# Mutating an antibody against a Fusarium sambucinum protein

The surface this antibody covers is made of two strands and the turn between them, the strand that ends the chain, and a nearby helix and loops. It belongs to a protein from the Fusarium sambucinum species complex, listed as "Chromosome 3, complete genome".

Target: MPTTSGTVSSFDGGNKITATFVVDGVQCTFNGSFDPPVGDFNSYDAKLDYSDIKQLTTQREFRGKVSSQNLIIDTNNGAKITSHSDKPISPVSQFSGRGSWEHS

Starting antibody Fv: VH: EVQLVESGGGLVQPGGSLRLSCAASGFTISSYNMVWVRQAPGKGLEWVAFIAGSGPRTYYADTMKGRFTISRDNSKNTLYLQMNSLRAEDTAVYYCTRLDDKTLILDVWGQGTLVTVSS VL: DIQMTQSPSSLSASVGDRVTITCSASSSVKNVYWYQQKPGKSPKPWIYRTSNLASGVPSRFSGSGSGTDFTLTISSLQPEDFATYYCQHQTLLSRTFGQGTKVEIK

Folding the sequences together gives this model.
């Protein structure tokens, strides 16, 4: 199962996510919204796990959970983002959302 | 100095096989994604094959799929392109090139090696 | 695969001219990459992610565009700029070059 490192940021009051990874020489950016909002944070040691590069395309729903500084996001088609944030993430322990992948 | 040097080109008959080599120096080949690009005489650039820096992931242009195999030997710091079932339209200069991990452009190119497929 | 079509295929221009080369994608792409190639030489990286100049590229070069339409512009053509320029796109599923644009001295 391939894995790559990257970044995750939550911004706009914890309403929005941007996650960026380089996958096989292509920058893949996931932009979306949290529901409910999480707190603002940055993570510079995020990891993306995927089994097929087609998982990293188009719009995807996600679910996730937060425990202190650890974030886990699972997209509805099997990609997984795990990260350790620069500060404790609150106020929620579970969330969902929707976002989309762009390649550059 | 970062450098790529291709070898193994030559004249081959249709249906034949060739293995191209690309010796890398000044960097560790397993740290970078590597690409073969070809250019037929008087024509443009054509992407051929990709190999990931880590792991076994490879991708091929549709026209080469099933006939060409990209590989590397990390102990020799060398990239390979095995070409089978060669056709006249495979006649080209073959370039070994490195994908930069920050800019994502093909930043280092070898001088190329000519493959000629004719009877 | 996404097809990349460059226009014009070739052009003749004088030193000092403003030159614009276009690159059109058959489907929307996020970014394009440009390479310069002189006769008998290997290509060189020129512009990455649409608008960023590669190391050593003179500031008279610029890149722009979005969606399906992208350009490389030389604000004042110099003798060393006579070359063929290639655009390229890359996604996880598609990596193709345009056919090239040859820039010649008039």
């Amino acid at each position: 199962m391939p894995t790559t490192s990257g970044t995750v940021s939550s911004f706009d009051g914890g309403n929005k996510i941007t996650a960026t990874f380089v996958v096989d020489g292509v920058q893949c950016t996931f932009n979306g919204s949290f529901d409910p909002p999480v707190g603002d944070f940055n993570s510079y040691d995020a990891k993306l796990d995927y089994s097929d590069i087609k998982q990293l395309t188009t719009q995807r729903e996600f679910r996730g959970k937060v425990s202190s500084q650890n974030l886990i996001i699972d997209t509805n088609n099997g990609a997984k983002i795990t990260s350790h944030s620069d500060k404790p993430i609150s106020p929620v322990s579970q969330f969902s959302g929707r976002g989309s992948w762009e390649h550059s | 100095e970062v450098q790529l040097v291709e070898s193994g080109g030559g004249l081959v008959q249709p249906g034949g096989s060739l293995r191209l080599s690309c010796a890398a120096s000044g960097f560790t080949i397993s740290s970078y994604n590597m690409v073969w690009v070809r250019q037929a005489p008087g024509k443009g650039l054509e992407w051929v094959a990709f190999i990931a820096g880590s792991g076994p992931r490879t991708y091929y242009a549709d026209t080469m799929k099933g006939r060409f195999t990209i590989s590397r030997d990390n102990s020799k710091n060398t990239l390979y392109l095995q070409m089978n079932s060669l056709r006249a339209e495979d006649t080209a200069v073959y370039y070994c090139t490195r994908l930069d991990d920050k800019t994502l452009i093909l930043d280092v190119w070898g001088q190329g090696t000519l493959v000629t497929v004719s009877s | 695969d996404i097809q990349m079509t460059q226009s014009p295929s070739s052009l003749s221009a004088s030193v000092g001219d403003r030159v614009t080369i276009t690159c059109s994608a058959s489907s929307s792409v996020k970014n394009v990459y440009w390479y310069q190639q002189k006769p008998g030489k290997s290509p060189k990286p020129w512009i990455y992610r649409t608008s960023n100049l590669a190391s050593g590229v003179p500031s008279r070069f610029s890149g722009s565009g979005s969606g399906t339409d992208f350009t490389l512009t030389i604000s004042s053509l110099q003798p060393e700029d006579f070359a063929t320029y290639y655009c390229q796109h890359q996604t996880l599923l598609s990596r193709t070059f345009g056919q090239g644009t040859k820039v010649e001295i008039k």

Structures and outcomes are computed, not measured, with each effect drawn from comparing modelled interfaces. Numbering is sequential along each chain. Antibody residues are labelled VH or VL, and all others belong to the target.

## VL glutamine 90 to lysine

Predicted affinity increases greatly with this CDR-L3 mutation. The starting antibody cannot be placed reliably on the target, whereas in the mutant VL Lys90 hydrogen-bonds to the Gly25 backbone and rests against Ser104. Lysine's long, amine-tipped side chain may anchor the antibody by spanning the turn and the last strand. This mutant becomes the running best.

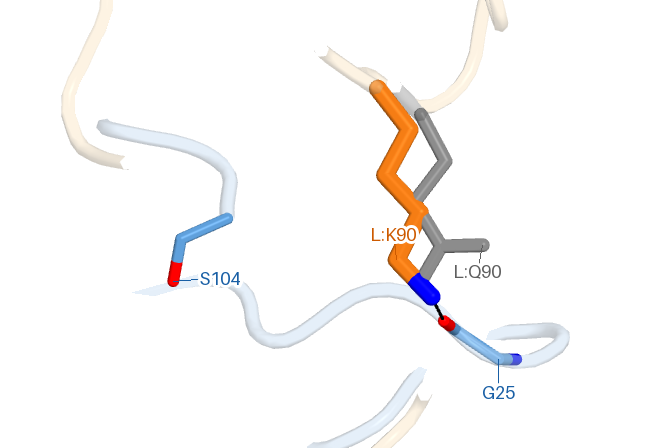
VL glutamine 90 (gray) to lysine (orange), with target Gly25 and Ser104 in blue. These views use one predicted model apiece and draw its polar contacts as dashes; the text counts only contacts that most of the models share.

## VL tyrosine 33 to tryptophan and VL leucine 92 to methionine

The pair is computed to be strongly unfavorable and is dropped. In CDR-L1, VL Trp33 only grazes Ser104, which the tyrosine lay against. In CDR-L3, VL Leu92 nestles among Val23, Val26, Cys28, Ile53, Leu56 and His103; methionine loses Val23, Leu56 and a backbone hydrogen bond to His103. Despite new contacts elsewhere, the bond from VL Lys90 to Gly25 also goes. Either mutation could be responsible.

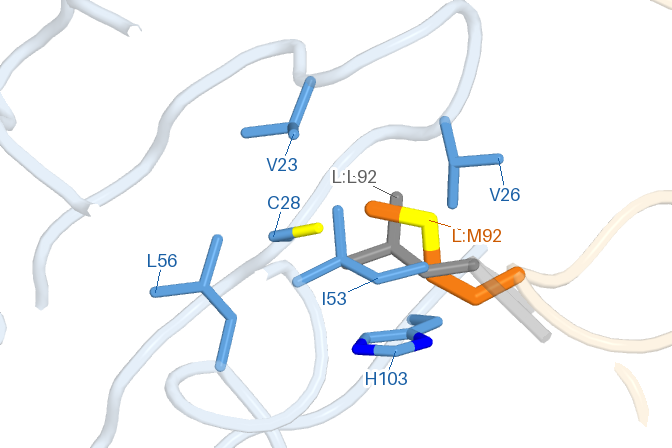
VL leucine 92 to methionine, with target Val23, Val26, Cys28, Ile53, Leu56 and His103.

## VL lysine 90 to proline

Proline decreases predicted affinity, so lysine stays. The hydrogen bond to Gly25 vanishes, leaving faint contacts with Val26, His103 and Ser104, and VL Tyr33 also lets go of Ser104. Short and lacking a hydrogen-bond donor, proline probably cannot tie these parts of the target together.

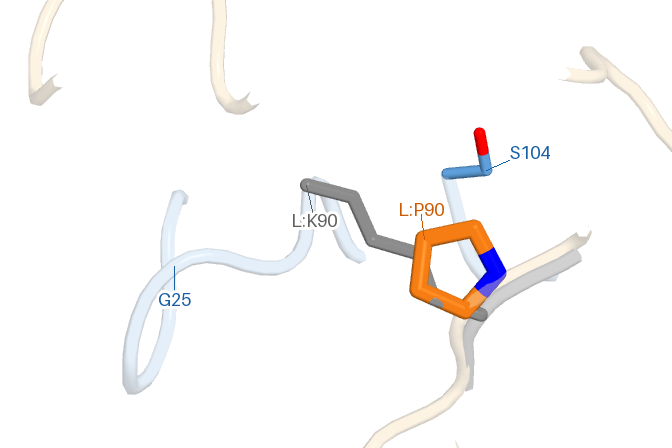
VL lysine 90 to proline, beside target Gly25 and Ser104.

## VH phenylalanine 50 to valine and VL valine 29 to isoleucine

Together these mutations increase predicted affinity, and both join the running best. In CDR-H2, VH Val50 gives up the phenylalanine's contact with Asp24, while VH Asn33 and VH Ala52 now meet that residue. Removing the ring may let the turn settle closer. VL position 29, in CDR-L1, has no lasting target contact in either form, but could contribute indirectly.

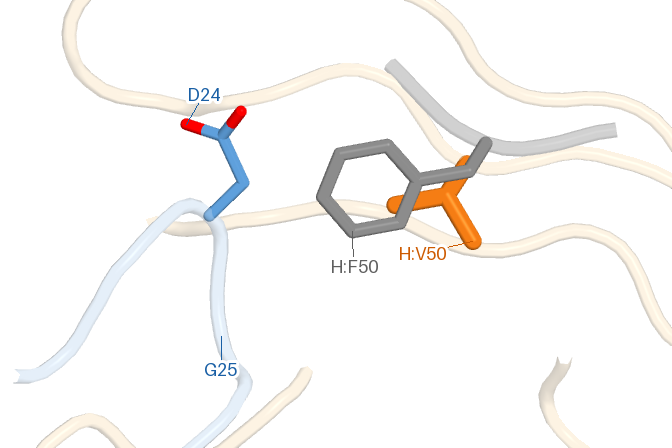
VH phenylalanine 50 to valine, near target Asp24 and Gly25.

## VL threonine 91 to valine

Predicted affinity decreases sharply, and threonine is retained. Both side chains touch His103, but neighboring VL Leu92 loses Leu56 and its backbone hydrogen bond to His103. Valine has nearly threonine's shape, with a methyl replacing the hydroxyl, which suggests that the hydroxyl helps hold CDR-L3 in position.

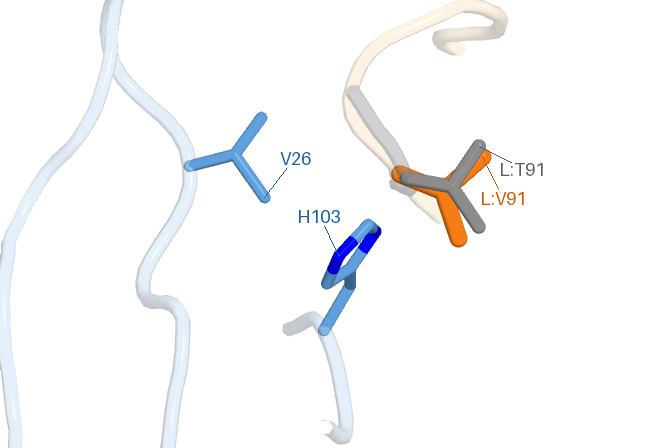
VL threonine 91 to valine, with target Val26 and His103.

## VH isoleucine 29 to valine and VL asparagine 31 to histidine

This mutant leaves predicted affinity essentially unchanged and is not adopted. In CDR-L1, VL His31 still lies against Ser104 but lacks the asparagine's hydrogen bond to it. VH position 29, in CDR-H1, makes no stable target contact before or after. Either the bond matters little or the two mutations offset each other.

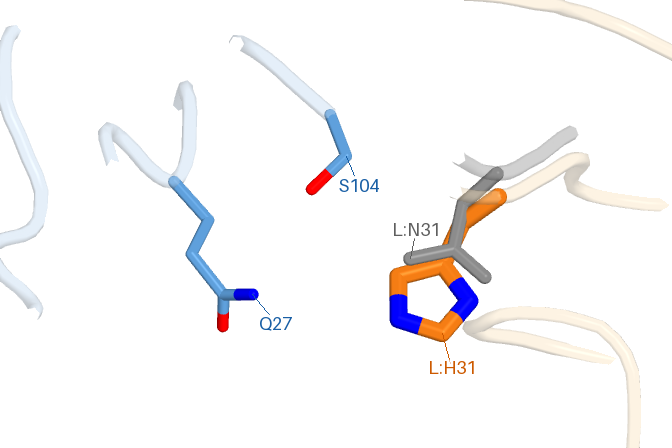
VL asparagine 31 to histidine, near target Gln27 and Ser104.

## VH arginine 57 to methionine

This CDR-H2 mutation is computed to be unfavorable and is discarded. Arginine forms a salt bridge with Asp24, while neutral methionine touches Pro2 instead. Asp24 also loses its hydrogen bond from VH Tyr59 and its contacts with VH Asn33 and VH Ala52. The positive charge appears to organize several residues around the carboxylate.

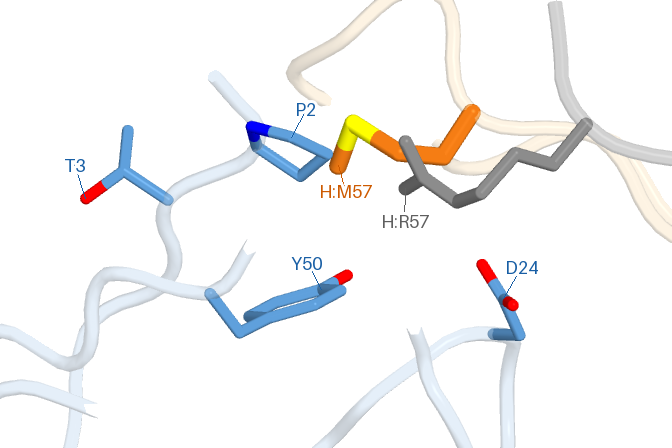
VH arginine 57 to methionine, with target Pro2, Thr3, Asp24 and Tyr50.

## VL leucine 92 to glutamine

A large decrease in predicted affinity follows, so leucine remains. Glutamine keeps Ile53 and His103, backbone hydrogen bond included, but loses Val23, Val26, Cys28 and Leu56. VL Leu93 also parts from Ile53. A polar amide likely suits this hydrophobic patch poorly, and the backbone bond seems unable to compensate.

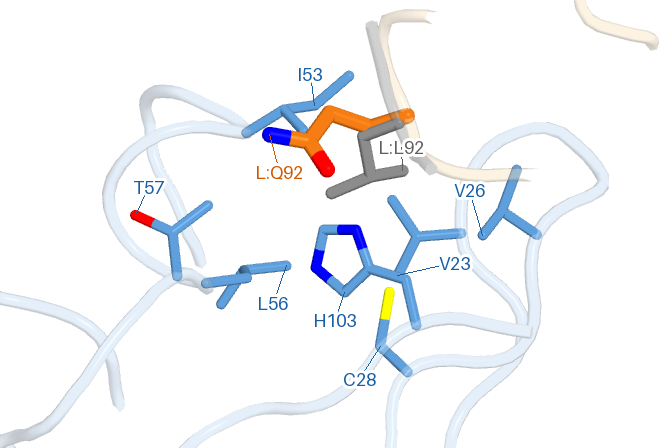
VL leucine 92 to glutamine, among target Val23, Val26, Cys28, Ile53, Leu56, Thr57 and His103.

## VH leucine 104 to phenylalanine and VL leucine 92 to phenylalanine

The double mutant is computed to be highly unfavorable and is set aside. In the running best, VH Leu104 of CDR-H3 covers Val22, Gly25 and Gln27, while VL Leu92 occupies the hydrophobic patch. With both phenylalanines, no dependable binding arrangement emerges. One or both rings may be too bulky, but there are no reliable contacts to confirm this.

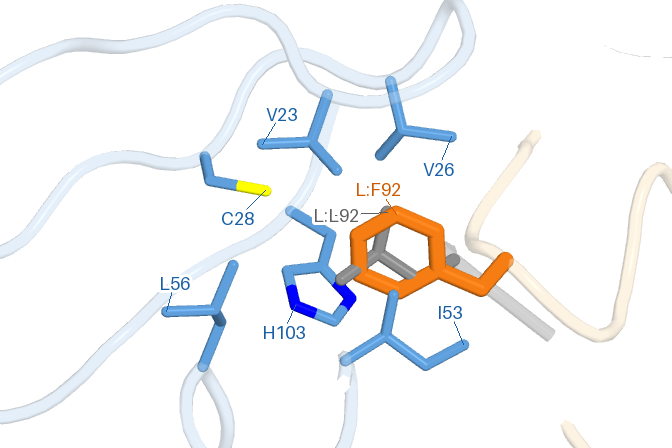
VL leucine 92 to phenylalanine, with target Val23, Val26, Cys28, Ile53, Leu56 and His103.

## VL arginine 95 to phenylalanine

Predicted affinity decreases with this CDR-L3 mutation, which is not kept. Arginine hydrogen-bonds to the Asp24 backbone, whereas phenylalanine leans on Val26. The new nonpolar contact apparently does not repay the loss of a donor to the turn.

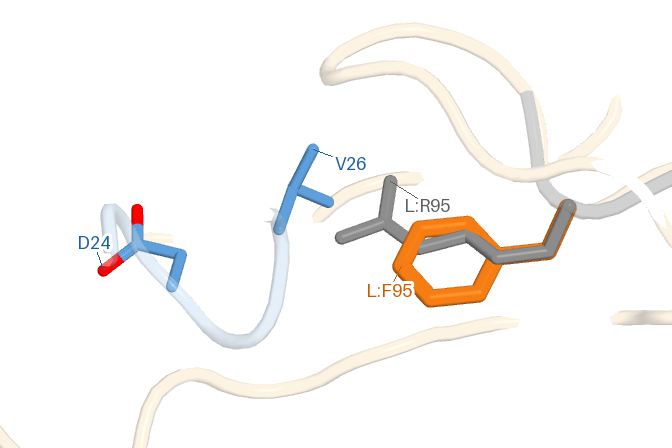
VL arginine 95 to phenylalanine, beside target Asp24 and Val26.

## VH tyrosine 59 to lysine

Lysine at this CDR-H2 position is computed to be unfavorable, so tyrosine stays. Tyrosine hydrogen-bonds to Asp24 and lies against both Asp24 and Ile53; lysine retains only Ile53. Contacts shift elsewhere too, with VH Asn33 and VH Ala52 leaving Asp24. An extra positive charge yields no salt bridge here, and the rigid ring probably places its donor better.

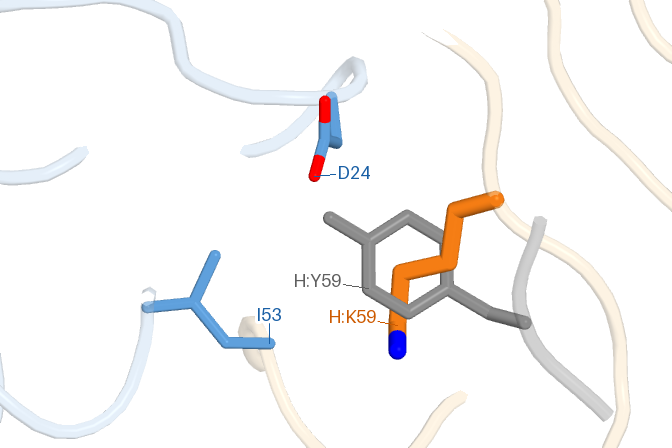
VH tyrosine 59 to lysine, with target Asp24 and Ile53.

## VH alanine 52 to histidine

Predicted affinity decreases steeply, and this CDR-H2 mutation is dropped. Alanine fits against Asp24, but histidine merely brushes Thr3, Thr4 and Val22. VH Tyr59 loses its hydrogen bond to Asp24, and VH Arg57 shifts its packing to Tyr50. The larger side chain seems to crowd the site that receives Asp24.

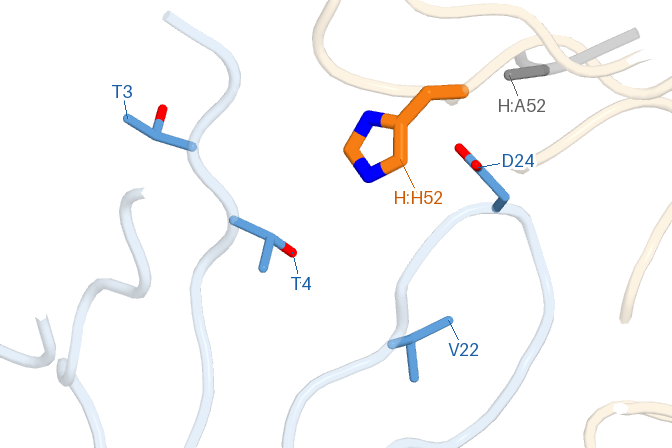
VH alanine 52 to histidine, near target Thr3, Thr4, Val22 and Asp24.

## VH leucine 99 to serine

This CDR-H3 mutation decreases predicted affinity, leaving the running best as it is. Leucine sits against Gly25, which serine scarcely reaches, although VH Leu104 gains a contact with Val26. Because glycine has no side chain, the antibody probably has to supply the bulk that closes the gap.

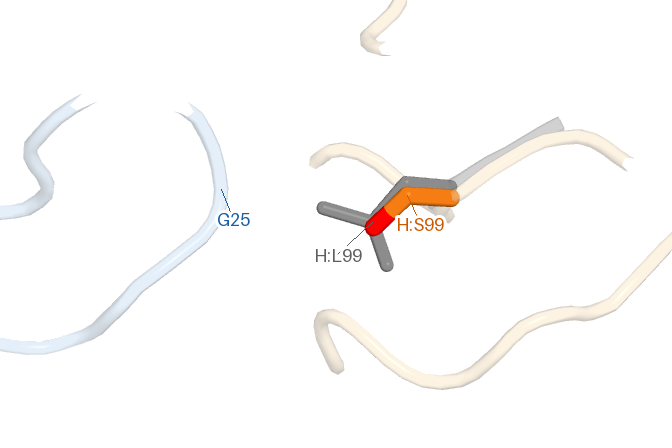
VH leucine 99 to serine, beside target Gly25.

## VH asparagine 33 to glutamate and VL leucine 92 to methionine

The combination is computed to be unfavorable, and neither mutation is kept. In CDR-H1, VH Glu33 trades contact with Asp24 for a hydrogen bond to the Gly25 backbone. VL Met92 preserves most of leucine's contacts but again misses Leu56. Repulsion between glutamate and Asp24, a poorer fit of unbranched methionine, or both could explain the result.

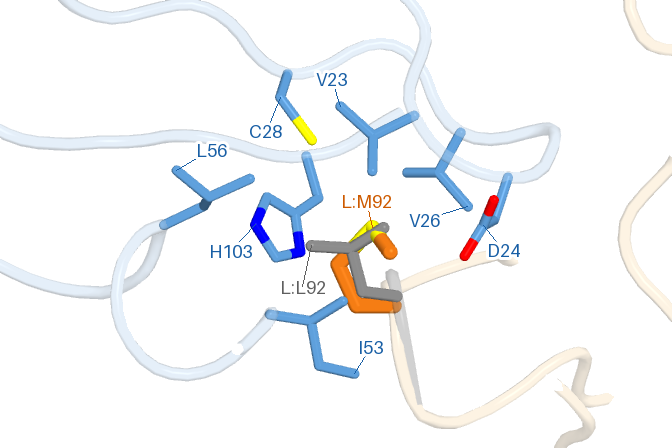
VL leucine 92 to methionine, among target Val23, Asp24, Val26, Cys28, Ile53, Leu56 and His103.

## VH isoleucine 29 to valine and VL arginine 49 to leucine

Predicted affinity increases, and both mutations enter the running best. VH position 29 still has no lasting target contact. In CDR-L2, VL Arg49 only skims Gln27, and leucine skims Gln27 and Ser104, so the contacts do not explain the gain. VH Val29 also appears in the earlier neutral pair, which hints at a role for VL Leu49, but neither is tested alone.

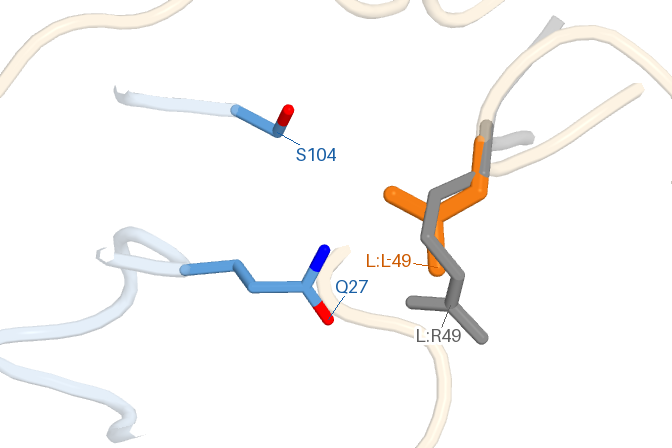
VL arginine 49 to leucine, near target Gln27 and Ser104.

## VH serine 54 to threonine and VL asparagine 31 to phenylalanine

With these two mutations predicted affinity decreases, and both are discarded. In CDR-H2, VH Thr54 loses the serine's marginal contact with Asp24. VL Phe31 touches Ser104 without the asparagine's hydrogen bond. The histidine mutant loses that same bond at no net cost, so the larger nonpolar ring or the threonine may matter more.

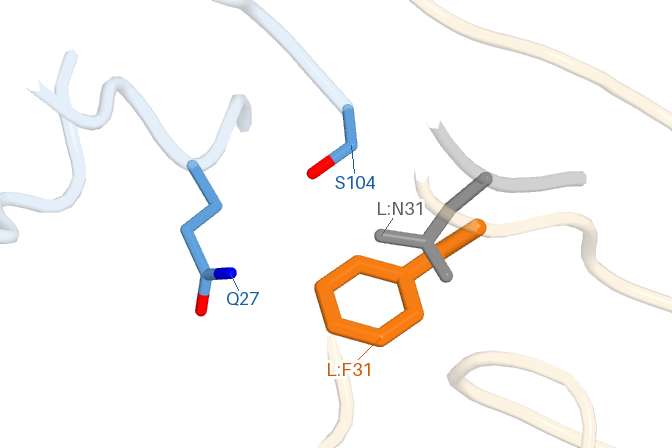
VL asparagine 31 to phenylalanine, with target Gln27 and Ser104.

## The resulting antibody

The best design overall combines VL glutamine 90 to lysine, VH phenylalanine 50 to valine, VL valine 29 to isoleucine, VH isoleucine 29 to valine and VL arginine 49 to leucine. Its predicted affinity is far above the starting antibody's, and its interface is modelled with confidence.

Final antibody: VH: EVQLVESGGGLVQPGGSLRLSCAASGFTVSSYNMVWVRQAPGKGLEWVAVIAGSGPRTYYADTMKGRFTISRDNSKNTLYLQMNSLRAEDTAVYYCTRLDDKTLILDVWGQGTLVTVSS VL: DIQMTQSPSSLSASVGDRVTITCSASSSIKNVYWYQQKPGKSPKPWIYLTSNLASGVPSRFSGSGSGTDFTLTISSLQPEDFATYYCQHKTLLSRTFGQGTKVEIK

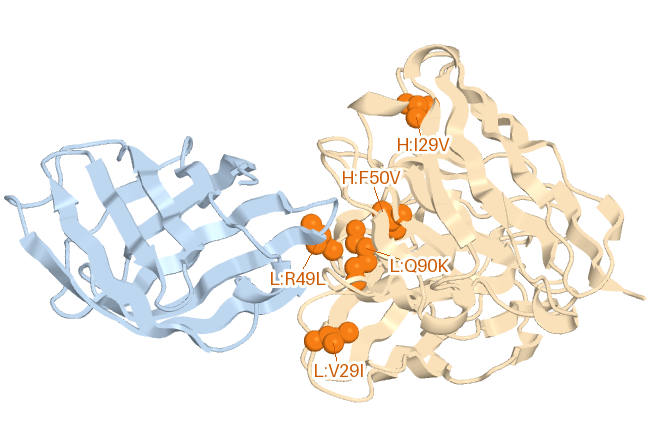
The whole final complex, with the target pale blue, the antibody pale orange and the mutated side chains as orange spheres.

## What this target wants from a binder

At the turn formed by Asp24 and Gly25, the predictions favor well-placed polar partners: VH Arg57 for a salt bridge, VH Tyr59 for a hydrogen bond, and VL Lys90 and VL Arg95 as donors to the backbone. Alongside them, small VH Ala52 leaves room for Asp24, while VH Leu99 and VH Leu104 cover Gly25.

At the hydrophobic patch around Val26, Cys28 and Leu56, they favor branched, aliphatic VL Leu92, with VL Thr91 beside it. Along the last strand, the modelled interface adds a salt bridge from VL Lys30 to Glu102 and contacts from VL Asn31 and VL Tyr33 to Ser104. VH Val50 and VL Leu49 are favored too, though each only as part of a pair.

The predictions argue against crowding Asp24, removing the turn's polar partners, shortening VH Leu99, taking the hydroxyl from VL Thr91 or making VL position 92 polar. Methionine and phenylalanine at that position are also doubtful, as they appear only in double mutants computed to be unfavorable.